The target was a HigA family addiction module antidote protein from Treponema sp.

Target sequence: MSGATFPSPGEILRKQFMNTRGISIYRLAKDSGIPATRVSGILRGQRKINAESALRLARYFGNDPEYWLGIQNRYDLAEERRRLTDALSKIRSVS

Starting binder sequence: SLEDIIRRLENSSPDDLSDDAQRRLIRILRDARDSGTIERLLRENGPYSLEEVVFDYVLRQFLNDDDFDDEDIDAIFAFLEDVFANQ

Computed backbone of the complex, before any changes:
């Protein structure tokens, strides 16, 4: 049994977007308008990327807000599937 | 310089920041100056400016402090940013 096998949204943001561009938390918060505590919380996995943050990140990095919400959703589903494996196996599909 | 930042913080009276938050910020930066921590971080993070290193260091310190909520911490950073802009 392994821990989180899918990278968290914070890990993706830090490694794939910020580190590759030399962008600090200070610069991201200042230029995107996302509060510094929320940026830090996203990076540390203590806060989810919500719709406002997704819009601001997408504008700042030049991609789609659905990208940011999508990686958050994929991470959340991966975590819950691992936790709920036995419970889900007991649910019978209606179709 | 870090000493200039600390001096400006000591001589400011921001309306939106409590005395406790201001005191804690100044103490954090004085301790980091005296220990050489900021100088070391600047060398280790070569492309980052002094302002970026100070900002990140202060953020880490306050996030570990249960006495300050996110709104308090964001006010501290608005104050730091104002001090940085007036250099």
């Amino acid at each position: 049994m392994s821990g989180a096998t899918f990278p968290s949204p914070g890990e993706i943001l830090r490694k794939q977007f910020m580190n590759t561009r030399g962008i600090s938390i200070y610069r991201l918060a200042k230029d995107s308008g996302i509060p510094a505590t929320r940026v830090s919380g996203i990076l540390r996995g203590q806060r989810k990327i919500n719709a406002e943050s997704a819009l601001r990140l997408a504008r700042y990095f030049g991609n789609d807000p659905e990208y940011w919400l999508g990686i958050q959703n994929r991470y959340d589903l991966a975590e819950e599937r691992r936790r709920l494996t036995d419970a889900l196996s007991k649910i019978r599909s209606v179709s | 310089s870090l000493e200039d930042i600390i001096r400006r913080l000591e001589n400011s009276s921001p309306d939106d920041l409590s005395d406790d938050a201001q005191r804690r910020l100044i103490r954090i930066l004085r301790d980091a100056r005296d220990s050489g921590t900021i100088e070391r971080l600047l060398r280790e993070n070569g492309p980052y400016s002094l302002e970026e290193v100070v900002f990140d260091y202060v953020l880490r310190q306050f996030l570990n402090d249960d006495d300050f909520d996110d709104e308090d911490i964001d006010a501290i950073f608005a104050f730091l940013e104002d001090v940085f802009a007036n250099q």

All structures and binding changes came from a model's predictions and its scoring of each interface, not from measurement.

The first candidate combined L59V and L63F in binder helix 4 with F77N in helix 5. L59 had rested against target I25 and S40, while L63 grazed S40 and R44, and F77 grazed A36. It ranked lower than the starting design, which remained the baseline. No reliable pose emerged; reduced nonpolar contact at 59 or 77 may have contributed.

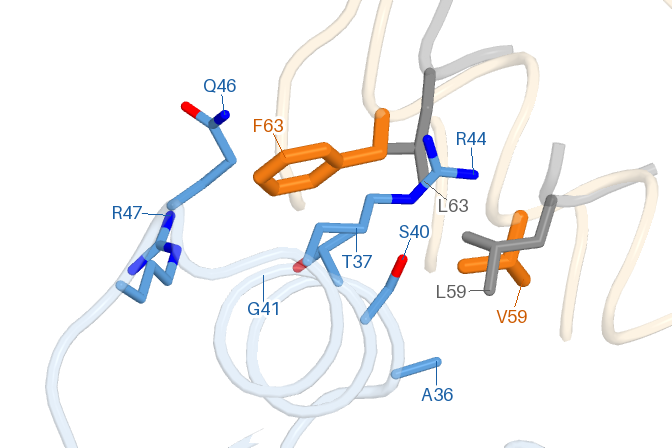
L59V and L63F near target S40 and R44, with old side chains gray, new ones orange and target residues blue. Each close-up shows one of several predicted models, with close polar atoms joined by dashes; the description keeps to bonds found in a majority of the models.

L63E came with E71A in helix 5. L63 had only brushed target S40 and R44, and E71 had no lasting target contact. Predicted affinity rose, making this the baseline. E63 hydrogen-bonded to S40 and formed a salt bridge with R44, although binder E81 lost its packing on target K30. A71 made no steady contact either, so the carboxylate's fit to a polar, positive patch was the likelier, though unisolated, cause.

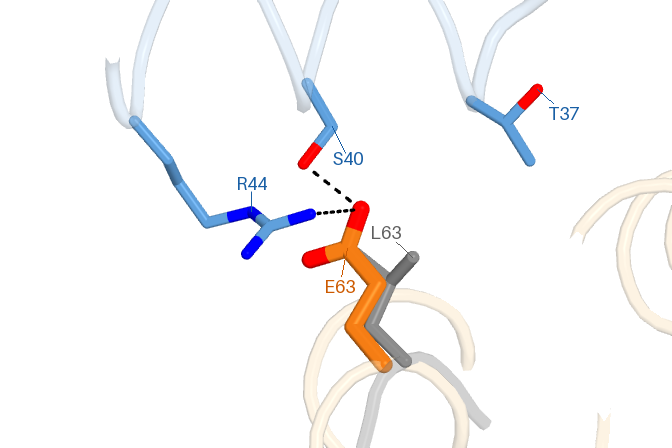
L63E beside target T37, S40 and R44.

E52K, D56N and E63I all fell in helix 4. E52 had hydrogen-bonded to target S24 and packed against S24 and Y26, D56 had skimmed S24 through Y26, and E63 had held S40 and R44. The candidate ranked far lower, with no dependable pose. Removing three acids opposite a basic surface plausibly cost electrostatic attraction.

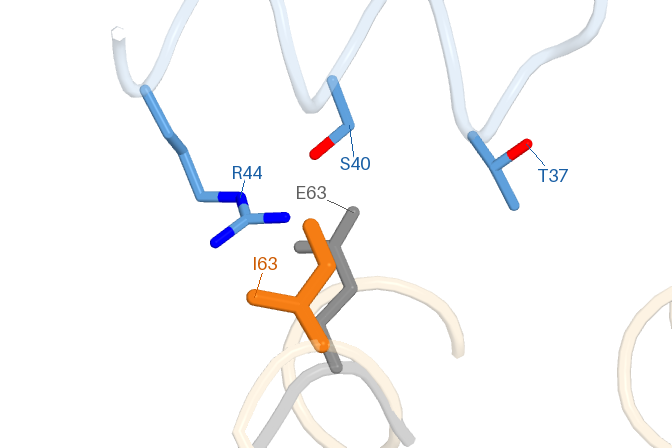
E63I overlaid on the earlier pose, near target T37, S40 and R44.

F55Q in helix 4 was paired with F84M in helix 5. Both phenylalanines had lain against target Y26, and F55 also against A36. The predicted effect was strongly negative. The model could not place the binder with confidence, perhaps because the aromatic packing around Y26 was gone.

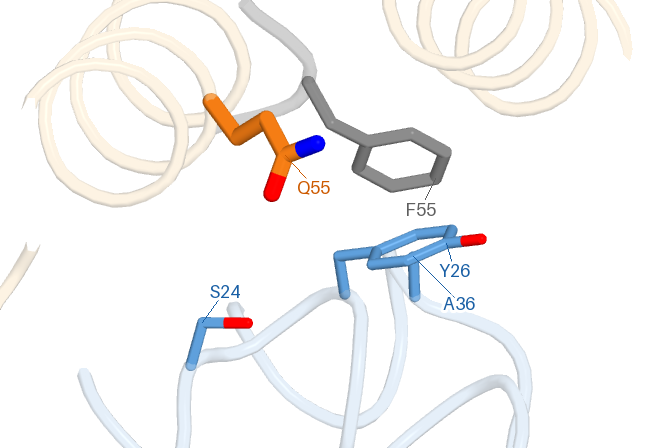
F55Q near target S24, Y26 and A36.

F55E alone put an acid in place of the ring touching target Y26 and A36. This candidate was expected to be a much weaker binder. Its pose was uncertain, but a carboxylate probably suited that largely nonpolar spot poorly.

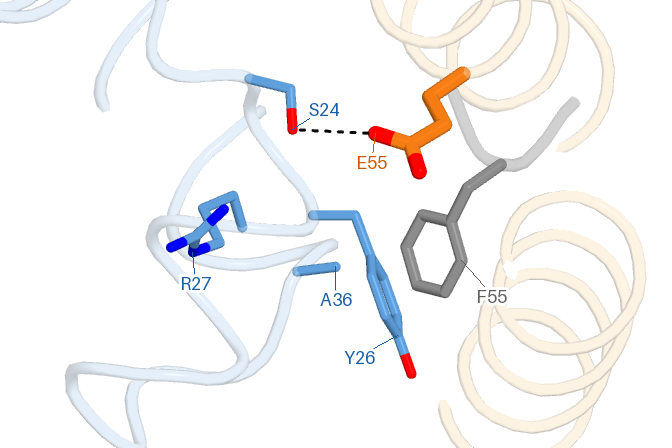
F55E among target S24, Y26, R27 and A36.

D74H and E81L altered helix 5, where D74 had packed against and hydrogen-bonded to target T37, and E81 had lightly touched Y26. The pair was inferior by the score and yielded no trustworthy pose. Losing the T37 bond or the negative charges might have been responsible.

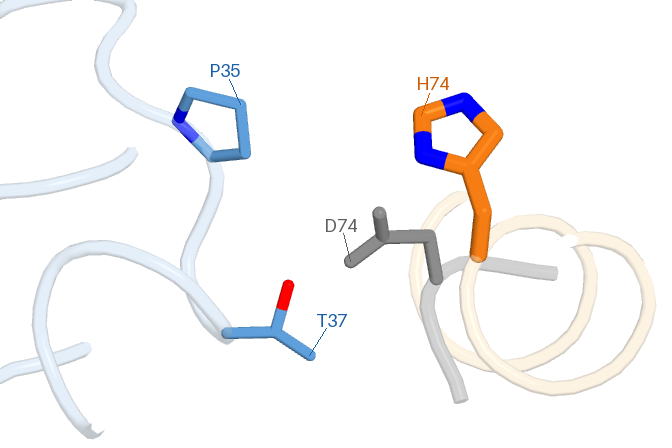
D74H beside target P35 and T37.

E52R reversed the charge of the residue that bonded to target S24 and leaned on Y26. Predicted affinity fell sharply. No convincing complex formed, and repulsion from nearby target R27 was a reasonable explanation, consistent with the earlier lysine candidate.

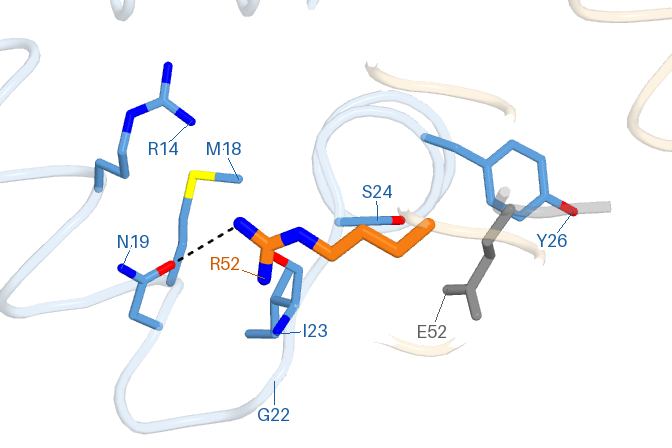
E52R near target G22, I23, S24 and Y26.

E52I made the same S24 and Y26 contact nonpolar, while I73V shortened a helix 5 residue that sat against target T37. The candidate ranked far below the baseline, its pose unresolved. Isoleucine could not keep the side-chain bond to S24, though the smaller valine may also have mattered.

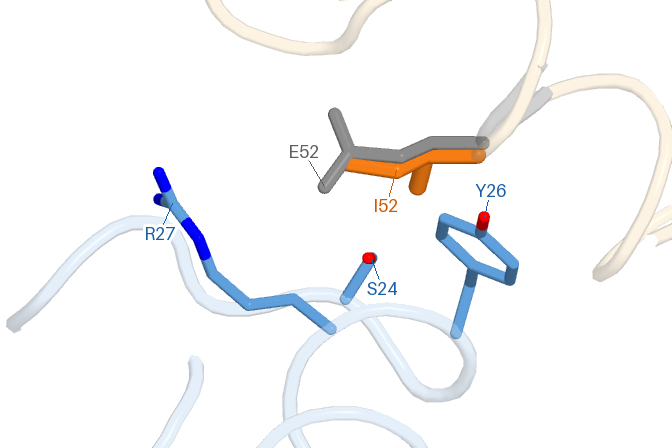
E52I overlaid on the earlier pose, near target S24, Y26 and R27.

F55Y added a hydroxyl to the ring on target Y26 and A36, and D56A trimmed the acid lying loosely beside S24 through Y26. The predicted effect was negative and large. Without a credible pose, a poorly accommodated hydroxyl could not be distinguished from a missed carboxylate.

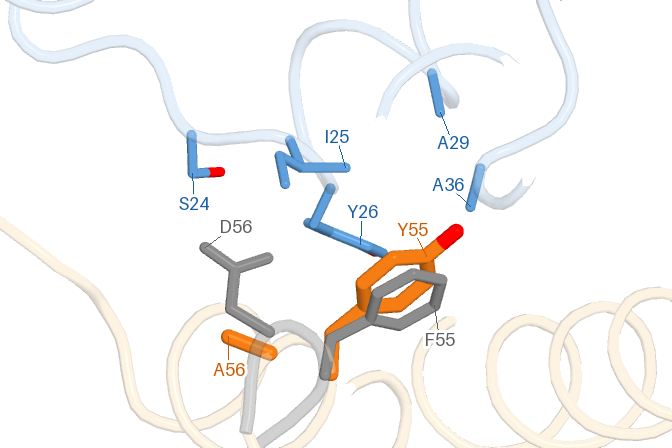
F55Y and D56A near target I25, Y26 and A36.

Y48Q, in the binder loop before helix 4, joined F55E and E63Q. Y48 had packed against target I23 and S24, F55 against Y26 and A36, and E63 had bonded to S40 and R44. Predicted affinity dropped steeply, and the binder's placement was unreliable. F55E alone had done similar damage, so little could be learned about the other replacements.

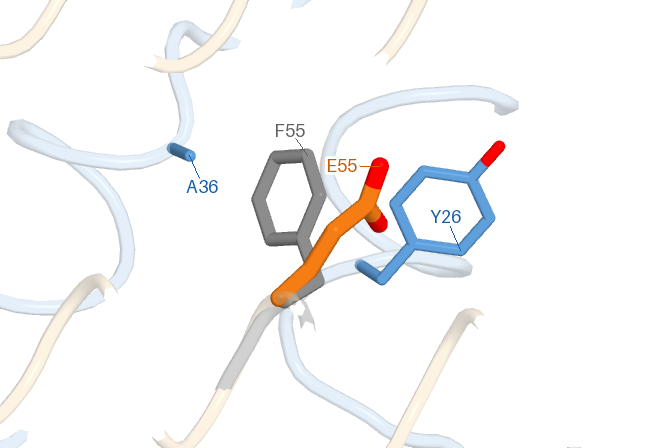
F55E overlaid on the earlier pose, beside target Y26 and A36.

E52L, D56L and E81Q neutralized the acid bonded to target S24, the one skimming S24 through Y26, and the one grazing Y26. This candidate was far inferior by the score. It had no settled pose, again suggesting that greasy side chains could not stand in for the helix 4 acids.

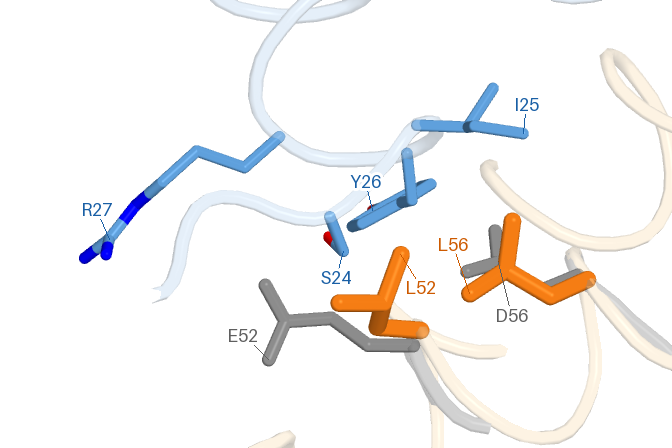
E52L and D56L overlaid on the earlier pose, near target S24 through R27.

E52D shortened the acid on target S24 and Y26 by one methylene. Predicted affinity rose greatly, and the candidate became the baseline. D52 kept the S24 hydrogen bond and added a salt bridge to R27. Binder P47 now met target G22 and binder E51 bonded to Y26, while the F55–A36 and D74–T37 contacts lapsed. The shorter acid seemed to let this end of the interface sit more snugly.

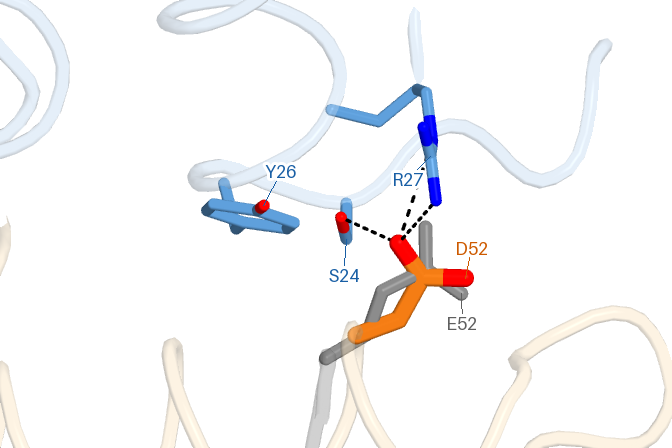
E52D beside target S24, Y26 and R27.

E81S shrank a helix 5 residue that now packed against target Y26. It ranked lower. Serine scarcely reached the ring, and the E51–Y26 and P47–G22 contacts disappeared, although F55 regained A36 and D74 regained T37. The longer side chain may have helped hold the binder around Y26.

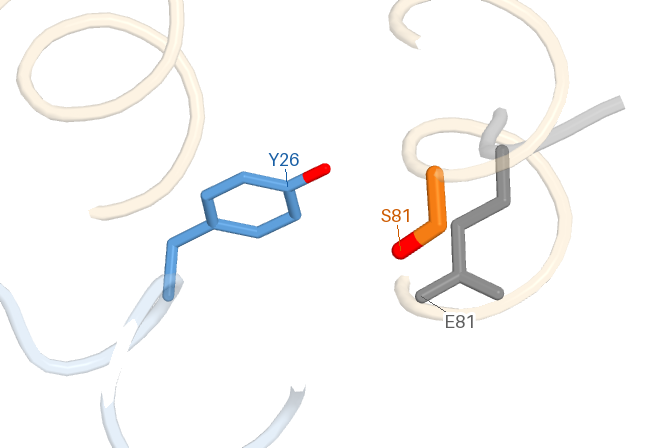
E81S beside target Y26.

E63Y exchanged the acid bonded to target S40 and R44 for an aromatic ring. A much weaker binder was predicted. Y63 lay against both residues but made neither the hydrogen bond nor the salt bridge, and binder P47, D56 and L59 lost packing. Bulk apparently could not substitute for charge pairing.

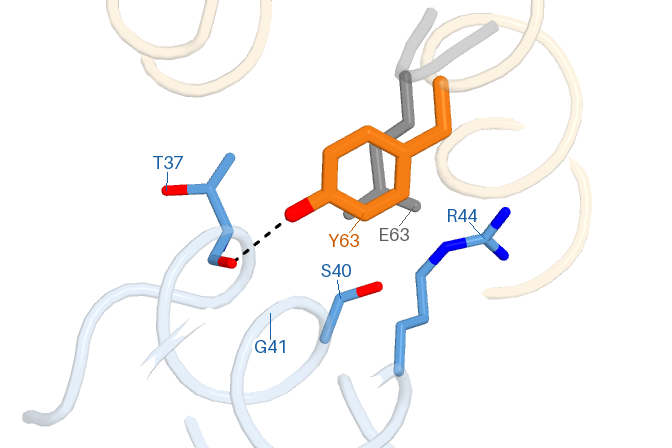
E63Y near target T37, S40, G41 and R44.

Y48R replaced the loop tyrosine that covered target G22, I23 and S24. The candidate ranked much lower. R48 touched only S24, and the D52–S24 bond vanished along with packing by binder P47 and D56. The flat ring had probably braced its neighbors in a way that flexible arginine could not.

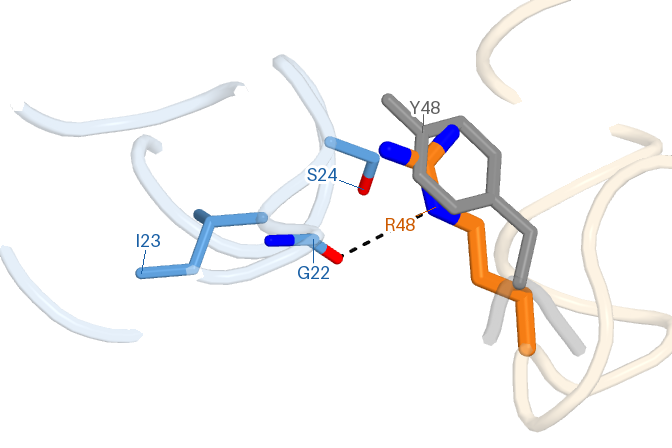
Y48R beside target G22, I23 and S24.

D74E and E81Y enlarged two helix 5 residues, the former just brushing target T37 and the latter resting on Y26. The predicted effect was negative. Yet E74 reached P35 and hydrogen-bonded to T37 and the A36 backbone, and Y81 packed against Y26 and K30. The E51–Y26 bond and L59–A36 packing were lost, but the contacts did not clearly explain the decline.

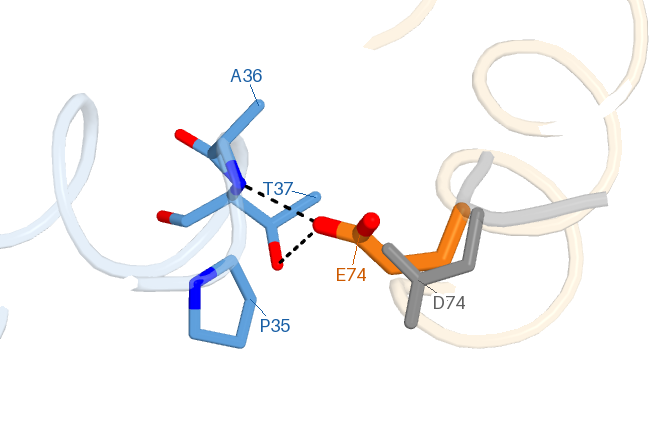
D74E near target P35, A36 and T37.

N45R and P47R in the binder loop accompanied F77L in helix 5. N45 had no persistent contact, P47 had touched target G22, and F77 had packed against A36. The candidate was superior by the score and became the baseline. Binder R47 hydrogen-bonded to the backbone of target N19 and T20 and lay along R21 and G22. R45 stayed unengaged and L77 only skimmed A36, which F55 regained; the E51–Y26 bond and D52–R27 bridge lapsed. Arginine reaching carbonyls at the end of a target helix was a plausible benefit, though never tested alone.

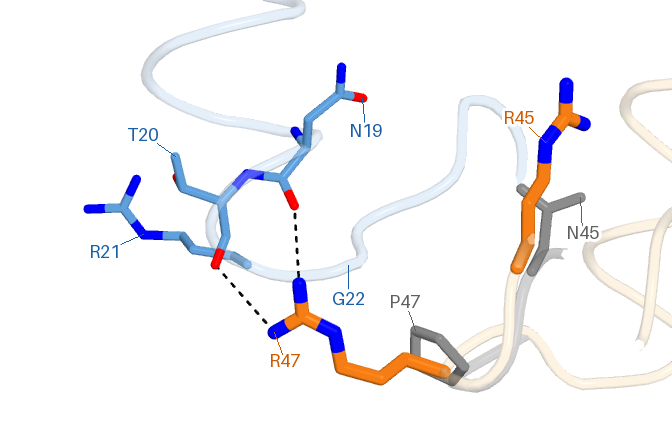
P47R and N45R near target N19, T20, R21 and G22.

F55G, D74A and E81S cut back the ring on target Y26 and A36, the acid bonded to T37, and the acid against Y26. Predicted affinity was essentially unchanged, and the baseline was kept. G55 hardly touched Y26, A74 left T37, and the D52–S24 bond was lost. However, S81 bonded to K30, and binder E51 bonded to Y26 and paired with R27 and K30. These gains may have compensated; the F55 ring was dispensable in this setting.

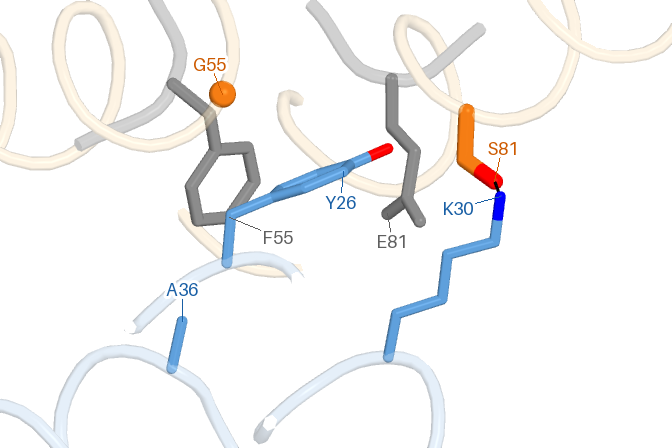
E81S and F55G near target Y26, K30 and A36.

R47Y, D52T and D56W replaced the binder residues hydrogen-bonded, respectively, to the target's N19 and T20 backbone, to S24, and to the I25 and Y26 backbone. Predicted affinity fell heavily. No firm pose was found, probably because several polar anchors went at once and tryptophan crowded the space beside I25.

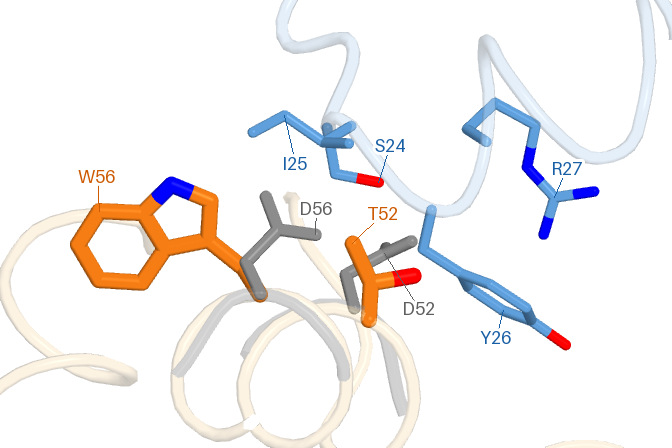
D56W and D52T overlaid on the earlier pose, near target S24 through R27.

The best design carried N45R, P47R, E52D, L63E, E71A and F77L. It ranked far higher than the start, with a confidently predicted interface.

Final binder sequence: SLEDIIRRLENSSPDDLSDDAQRRLIRILRDARDSGTIERLLRERGRYSLEDVVFDYVLRQFENDDDFDDADIDAILAFLEDVFANQ

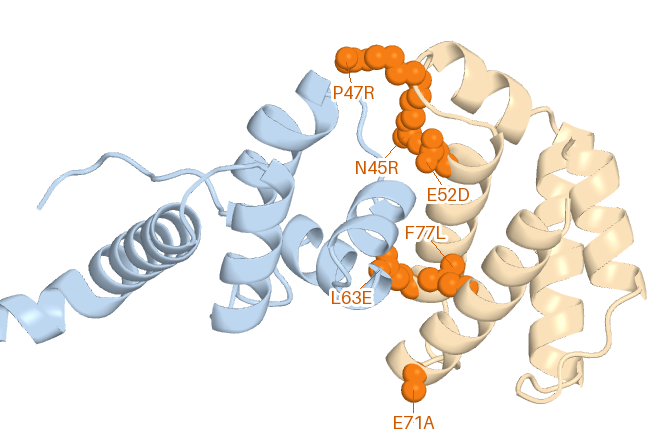
The final complex, with the target pale blue, the binder pale orange and side chains differing from the start as orange spheres.

Overall, the predictions favored well-placed acids along binder helix 4: a short aspartate at 52 for target S24, aspartate at 56 for the I25 and Y26 backbone, and glutamate at 63 for S40 and R44. In the loop they favored tyrosine at 48 over target G22 through S24 and, less certainly, arginine at 47 reaching the N19 and T20 backbone. Binder L59 supplied nonpolar packing on I25, A36 and S40, while E51, F55, E81 and F84 surrounded Y26. Binder D70, I73 and D74 met T37, with D70 also pairing with the target's R47.

The predictions disfavored arginine at 48 or 52, tyrosine at 63, glutamate at 55, and combinations that stripped acids from helix 4. Smaller residues at 55, 74 and 81 were tolerated together when other contacts formed, whereas enlarging 74 and 81 added contacts yet lowered predicted affinity.